Single edits to a nanobody against phosphocarrier protein NPr

The target is phosphocarrier protein NPr from Alphaproteobacteria.

Target sequence: MQDTYSERFEIINEKGLHARAAAKLVETVERYDATAEIFKDGLQACGNSIMGLLMLAASRGTFIDVNTNGNQAKDLSEAIGVLIAARFGEDF

Starting nanobody: DVQLVESGGGLVQPGGSLRLSCAASGFTINDYNMSWFRQAPGKEREFIGAILRNGDSTYYADSEKGRFTISRDNSKNTLYLQMNSLRPEDTAVYYCAAARRGLVYDEETYDYWGQGTLVTVSS

Modelled complex:
Amino acid sequence: MQDTYSERFEIINEKGLHARAAAKLVETVERYDATAEIFKDGLQACGNSIMGLLMLAASRGTFIDVNTNGNQAKDLSEAIGVLIAARFGEDF
Amino acid sequence: DVQLVESGGGLVQPGGSLRLSCAASGFTINDYNMSWFRQAPGKEREFIGAILRNGDSTYYADSEKGRFTISRDNSKNTLYLQMNSLRPEDTAVYYCAAARRGLVYDEETYDYWGQGTLVTVSS
């Protein structure tokens, strides 16, 4: 049984999950032996799909639910949390 | 008040089937990862499977080997475990549990637990 990990994150950067942020999220997901499914308000996106992530329209102050699955499911979830907490590397 | 109440346990012969129910109150089950665990006499509590919040994704421990199916009915705020082809080693107290996040197989992740329902598989 591979690990399955579930977490909820608040989007805190001013621009939210826009194209550059989505690209960094995809890069993060691709570094781990795990996959991610991301949910917002009944919408779902694969963590390796920039277009899917953009369709979530996750703006500042909104929450996303992230389910990760695989050998590094918890590690990936934690890395996503760190990336979000760092505002995807944006100053604001 | 948050409460989980399991029901449907009982005595069943090998090869039989049972459906367990877990009625939830005080929260909406679709907002939580919902899981079934069991504890056989003298053994540690073990994970059976889970259905994840905000979706229909299910995960099962390898030990159930395709005999068990988890489902939920959001209109009744109730979680189900359908058990088929029951064997004596399935004899245990079965618990439902709810968690907002974390590793779905890790019992320490779960915030709320039911009292359990006994399933006995015996001739």
């Amino acid at each position: 049984m591979q690990d399955t990990y579930s977490e909820r994150f608040e989007i805190i950067n001013e621009k939210g999950l826009h194209a550059r942020a989505a690209a960094k999220l995809v890069e993060t997901v691709e570094r781990y032996d795990a996959t991610a499914e991301i949910f917002k308000d009944g919408l779902q996106a694969c963590g390796n799909s920039i277009m899917g992530l953009l369709m979530l329209a996750a703006s500042r102050g909104t929450f996303i639910d992230v389910n990760t699955n695989g050998n590094q499911a918890k590690d990936l979830s934690e890395a996503i949390g760190v990336l979000i907490a760092a505002r995807f590397g944006e100053d604001f | 008040d948050v409460q989980l109440v399991e029901s449907g346990g009982g005595l069943v012969q090998p090869g039989g089937s049972l459906r367990l129910s877990c009625a939830a109150s005080g929260f909406t089950i679709n907002d939580y990862n919902m899981s079934w665990f069991r504890q056989a006499p003298g053994k540690e509590r073990e994970f059976i499977g889970a259905i994840l919040r905000n979706g229909d994704s299910t995960y099962y421990a390898d030990s159930e080997k395709g005999r068990f199916t988890i489902s939920r009915d959001n209109s009744k705020n109730t979680l189900y475990l359908q058990m088929n082809s029951l064997r004596p080693e399935d004899t245990a107290v079965y618990y439902c549990a709810a968690a907002r996040r974390g590793l779905v197989y890790d019992e320490e992740t779960y915030d709320y637990w039911g009292q359990g329902t006994l399933v006995t598989v015996s001739s």

All structures and changes in binding described here are computed by a model that judges predicted interfaces; none is measured.

Mutant 1. Leu103→Val shortens a side chain in the nanobody's CDR3 loop that rests against the target's Asp3 and Tyr5 (numbering is sequential along each chain). The mutant ranks far lower than the parent, meaning the best design so far, which is kept unless an edit beats it. The model cannot place the mutant reliably on the target. Valine is still hydrophobic, but may be too short to reach this surface.

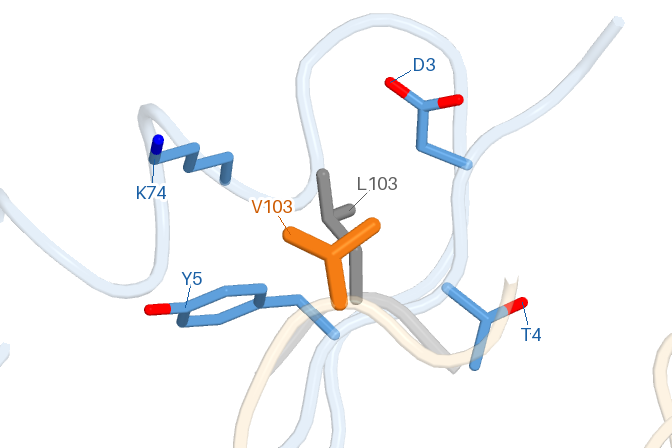
Leu103→Val near target Asp3, Tyr5 and Lys74, with the old side chain in gray, the new one in orange and target residues in blue. Each close-up shows one of several predicted models, with close polar atoms joined by dashes; a bond that most other predictions lack is treated as absent in the text.

Mutant 2. Leu52→Arg puts a long, positive side chain in CDR2, where leucine lies against the target's Asn67. Predicted binding is much weaker. No dependable pose emerges, so the cause is uncertain, though a site that suits leucine may have trouble accommodating arginine's length and charge.

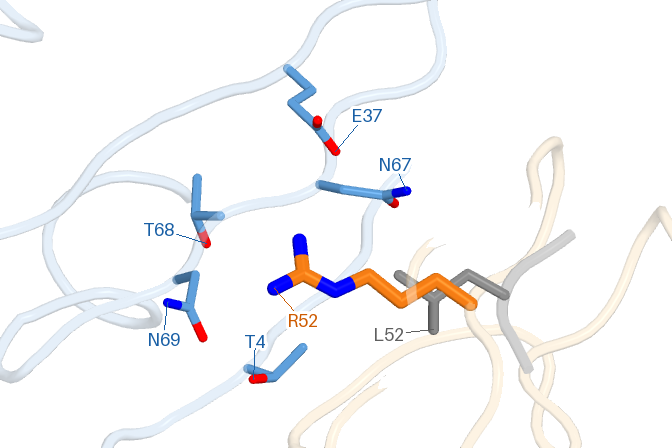
Leu52→Arg with target Thr4, Glu37, Asn67 and Asn69.

Mutant 3. Gly102→His adds a ring to a CDR3 residue whose backbone hydrogen-bonds to the backbone of target Ser6. The modelled interface deteriorates sharply, leaving no trustworthy pose. Backbone pairing brings the loop very close to the target's strand, and there may be no room for a side chain.

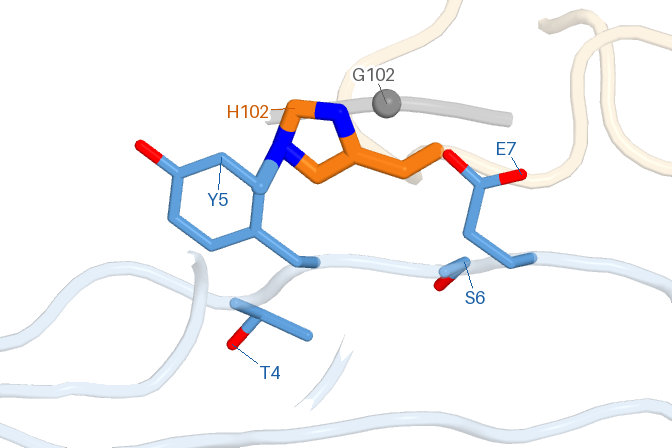
Gly102→His beside the target stretch from Thr4 to Glu7.

Mutant 4. Tyr105→Arg replaces a CDR3 tyrosine that touches target Met1 and Asp3 and hydrogen-bonds to the latter. This mutant comes out far ahead in the prediction and becomes the parent. Arginine touches both residues too and forms a salt bridge with Asp3. The charge pairing seems to outweigh the loss of the contacts that the nanobody's framework residues Phe47 and Asp62 make with target Met1.

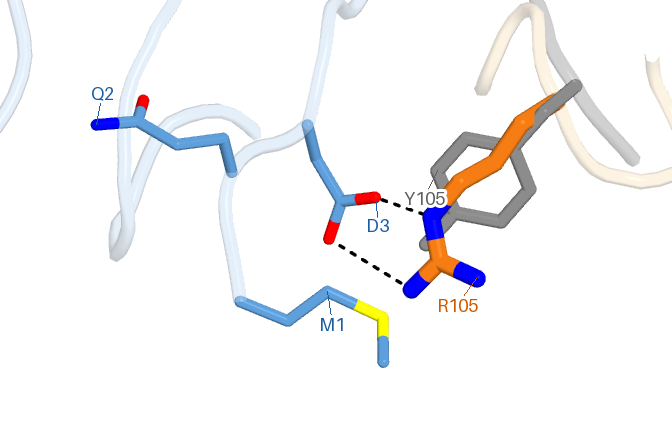
Tyr105→Arg with target Met1, Gln2 and Asp3.

Mutant 5. Gly102→Leu puts a hydrophobic side chain on the CDR3 residue that pairs with the backbone of target Ser6. It ranks far lower, and the model finds no convincing placement. Histidine and leucine differ in chemistry yet fare alike, which suggests that the position depends on glycine's small size or backbone flexibility.

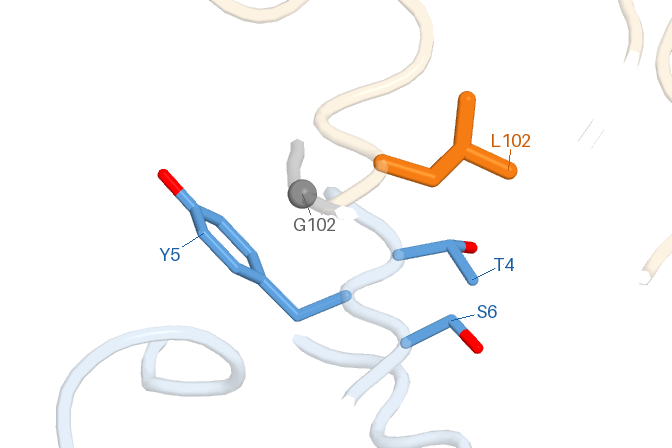
Gly102→Leu next to target Thr4, Tyr5 and Ser6.

Mutant 6. Arg53→Lys alters a CDR2 residue that forms a salt bridge with target Asp65 while lying near the like charge of target Arg8. Predicted binding is essentially unchanged, and the parent keeps arginine. Lysine preserves the bridge and avoids the close approach to Arg8, so either positive residue appears adequate in this parent.

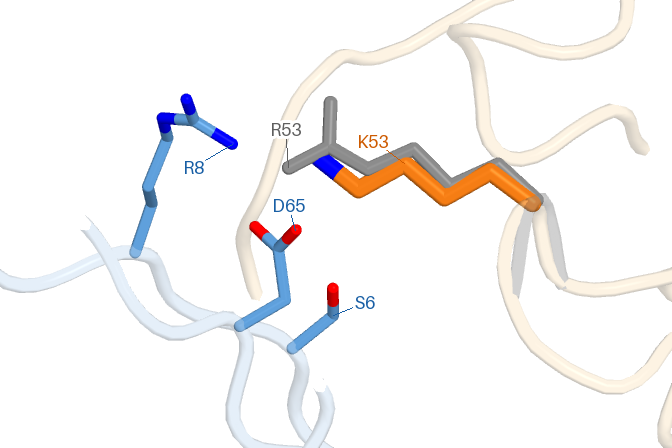
Arg53→Lys with target Ser6, Arg8 and Asp65.

Mutant 7. Arg105→Glu reverses the charge of the CDR3 residue that touches target Met1 and bridges to target Asp3. The mutant falls far behind in the prediction. Glutamate still touches Asp3 and gains a hydrogen bond to the backbone of target Thr4, but two negative groups now sit together. Repulsion in place of attraction is the likely cause.

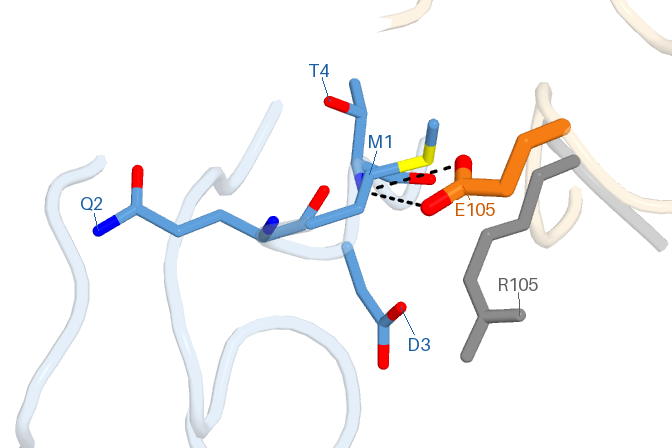
Arg105→Glu beside the target stretch from Met1 to Thr4.

Mutant 8. Leu103→Phe brings an aromatic ring to the CDR3 position that leans on target Asp3 and Tyr5. The modelled interface improves, and the edit is carried forward. Phenylalanine keeps both contacts and reaches Lys74 on a target helix, so broader packing probably helps. Elsewhere in the nanobody, the backbones of Val104 and Arg105 gain hydrogen bonds to target Asp3, Arg53 settles against target Arg8, and Leu52 loosens from target Asn67.

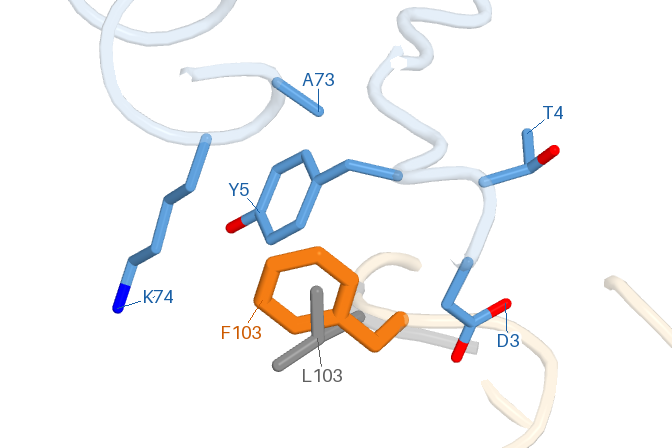
Leu103→Phe among target Asp3, Tyr5, Ala73 and Lys74.

Mutant 9. Asn33→Gln lengthens by one carbon a CDR1 side chain that hydrogen-bonds to target Ser6. Predicted binding is stronger, making this the new parent. Glutamine itself only grazes Ser6, but nanobody Arg53 now hydrogen-bonds to that serine, and nanobody Asp31 forms a salt bridge with target Arg8. The benefit may be indirect, arising from shifts in neighbouring side chains.

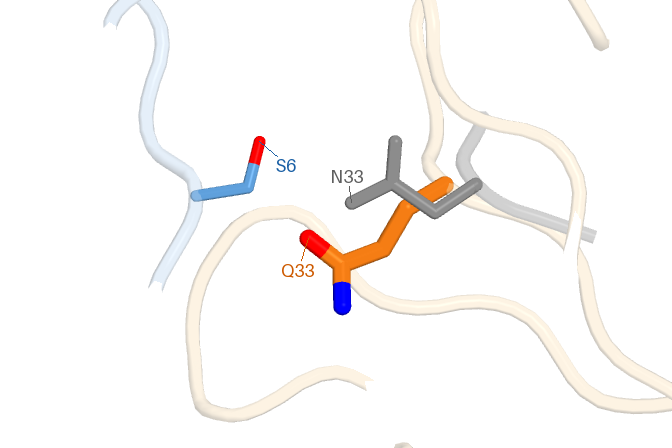
Asn33→Gln with target Ser6.

Mutant 10. Phe103→Asp swaps the CDR3 ring lying against target Asp3, Tyr5 and Lys74 for a short acid. The result ranks far lower and has no reliable pose. Aspartate probably gives up much of the packing while bringing a negative charge close to the target's Asp3.

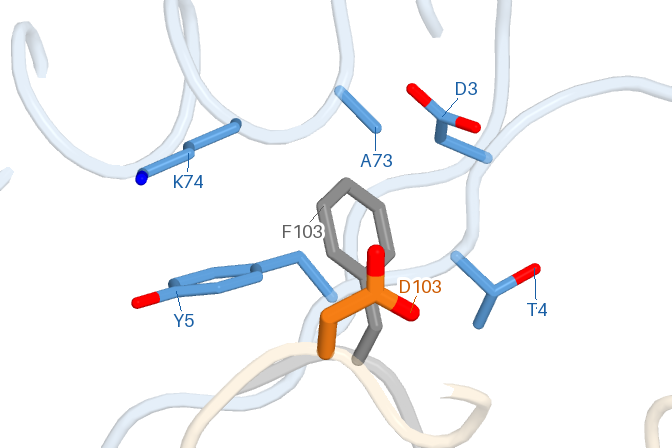
Phe103→Asp with target Asp3, Tyr5, Ala73 and Lys74.

Mutant 11. Leu52→Tyr enlarges a CDR2 residue that by now only brushes target Ser6 and Asn67. Predicted binding is far weaker, and the model cannot settle on a complex. Taken with the arginine result, this suggests limited space: light contact need not mean there is room to grow.

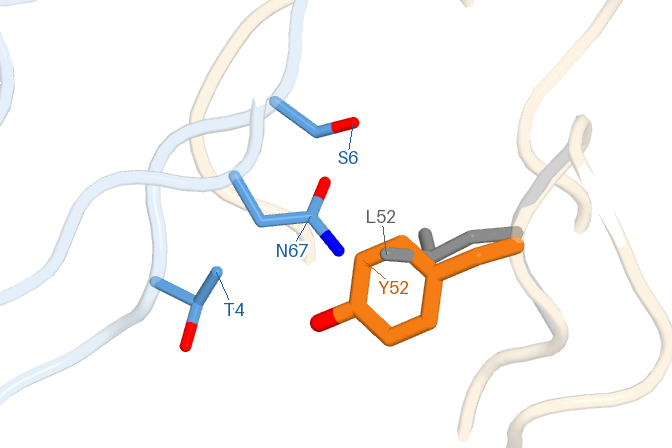
Leu52→Tyr, overlaid on the parent's pose, with target Thr4, Ser6 and Asn67.

Mutant 12. Arg101→Asn places a shorter, neutral side chain in CDR3, where arginine lies along target Glu7 and forms a salt bridge with it. The mutant comes out behind in the prediction. Asparagine still touches Glu7 but cannot pair with its charge, so the missing bridge is the likely cost.

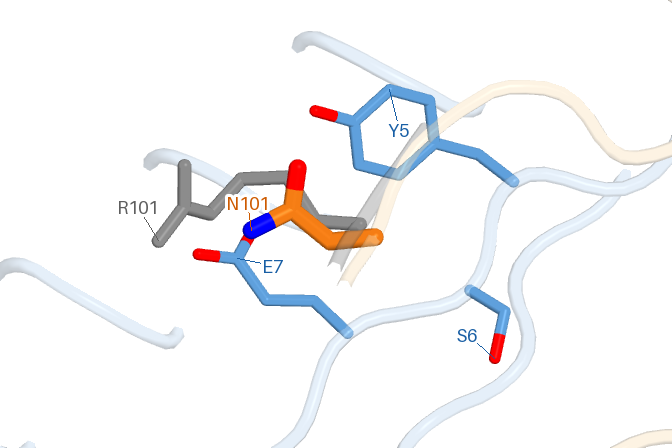
Arg101→Asn next to target Tyr5, Ser6 and Glu7.

Mutant 13. Arg53→Asn changes a CDR2 residue that now hydrogen-bonds to target Ser6, rests on target Glu7 and Arg8, and bridges to target Asp65. The modelled interface deteriorates. Asparagine makes only glancing contact with Arg8 and Asp65. Since lysine is tolerated in an earlier parent, reach and positive charge appear to be what count.

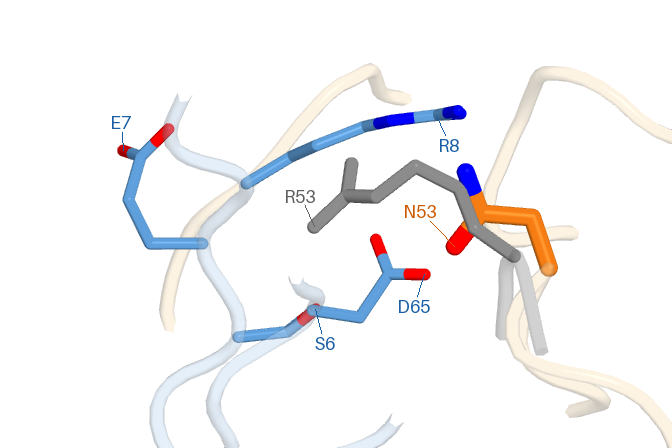
Arg53→Asn with target Ser6, Glu7, Arg8 and Asp65.

Mutant 14. Asn30→Arg adds a positive charge at a CDR1 position in faint contact with target Arg8. It ranks about level with the parent and is not kept. Arginine's contact is just as faint, although nanobody Leu52 gains packing against target Ser6. The position is probably too peripheral to matter much.

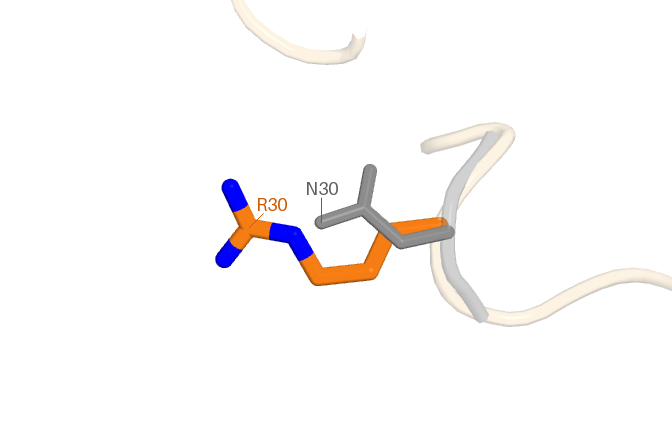
Asn30→Arg, with no target residue near enough to be drawn.

Mutant 15. Phe103→Glu puts a longer acid than aspartate in place of the CDR3 ring that contacts target Asp3, Tyr5 and Lys74. Predicted binding is much weaker. Glutamate packs only against Tyr5, and its charge lies near Asp3, so lost packing and repulsion probably combine. Other contacts shift too: the nanobody's Asp31 and Arg53 lose their respective bonds to target Arg8 and Ser6, its Asn54 trades packing on target Phe39 for a hydrogen bond to target Asp65, and its Leu52 returns to target Asn67.

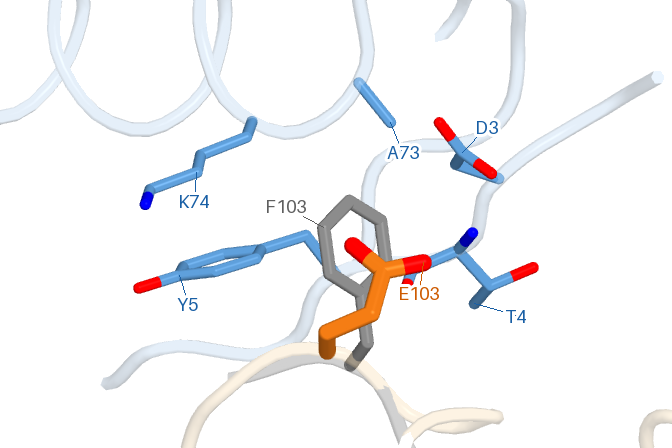
Phe103→Glu among target Asp3, Tyr5, Ala73 and Lys74.

Mutant 16. Asp31→Thr neutralizes the CDR1 residue that forms a salt bridge with target Arg8. The prediction hardly moves, and aspartate stays. Threonine makes no lasting contact with the target, while nanobody Ser57 gains a hydrogen bond to target Asn67. Either that bond compensates or the bridge is worth little, as is common for charge pairs exposed to water.

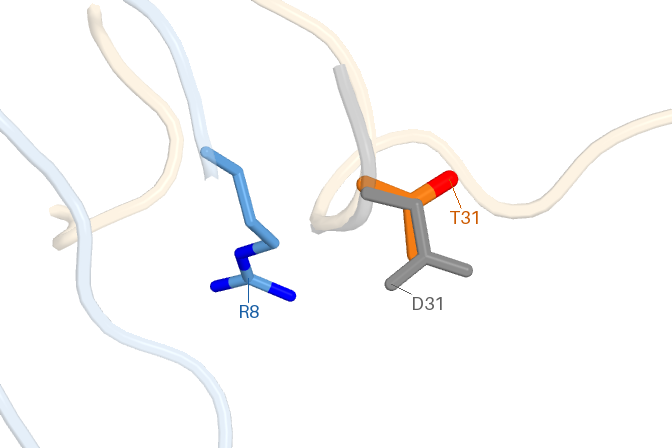
Asp31→Thr with target Arg8.

Mutant 17. Arg101→Pro puts a cyclic residue at the CDR3 position that packs and pairs charges with target Glu7. The mutant ranks far lower, with no credible pose. Asparagine also lacks the charge but costs less, so proline's constrained backbone may additionally disturb the pairing of neighbouring Gly102 with target Ser6.

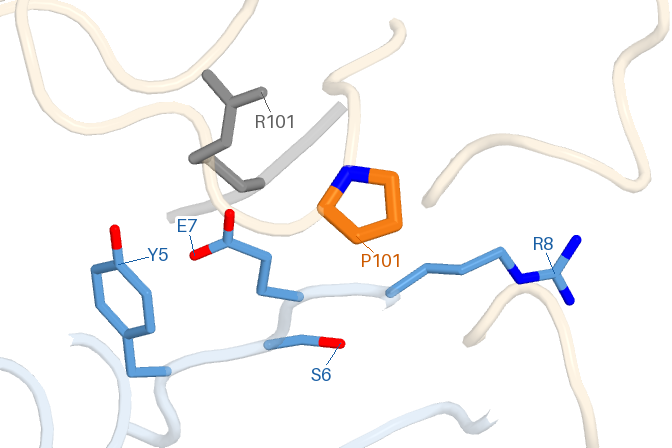
Arg101→Pro, overlaid on the parent's pose, beside the target stretch from Tyr5 to Arg8.

The best design overall is mutant 9, which carries Tyr105→Arg, Leu103→Phe and Asn33→Gln. It ranks far higher than the starting nanobody, and its interface is predicted with confidence.

Final sequence: DVQLVESGGGLVQPGGSLRLSCAASGFTINDYQMSWFRQAPGKEREFIGAILRNGDSTYYADSEKGRFTISRDNSKNTLYLQMNSLRPEDTAVYYCAAARRGFVRDEETYDYWGQGTLVTVSS

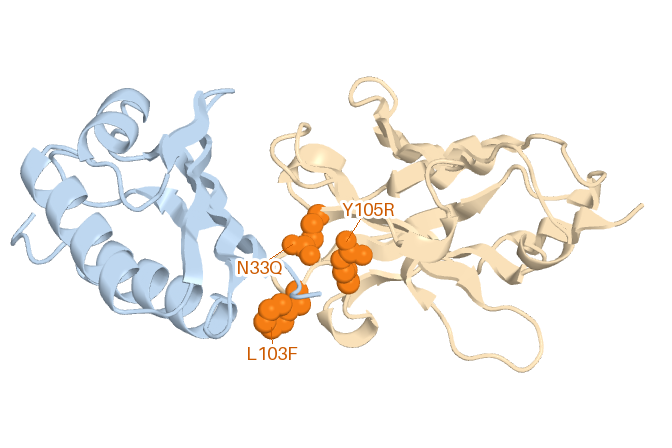
The final complex, with the target in pale blue, the nanobody in pale orange and the side chains that differ from the start as orange spheres.

For this target, the predictions favor a binder whose CDR3 runs along target residues Asp3 to Glu7, with the backbones of binder Gly102 and Val104 bonded to target Ser6 and Thr4. Arginines at binder positions 105 and 101 meet the acids at either end of that stretch, and a large hydrophobic ring at 103 spans target Asp3, Tyr5 and Lys74. In CDR2, a long positive side chain at 53 pairs with target Asp65, while the unedited Asn54 and Tyr59 rest on target Phe39 and Thr4. In CDR1, glutamine is preferred to asparagine at 33, and positions 30 and 31 tolerate the edits tried.

On the binder, the predictions argue against an acid at 103 or 105, a shorter side chain at 103, bulk at 102, and large replacements for Leu52. They also disfavor short, neutral residues at 53 or 101, and especially proline at 101.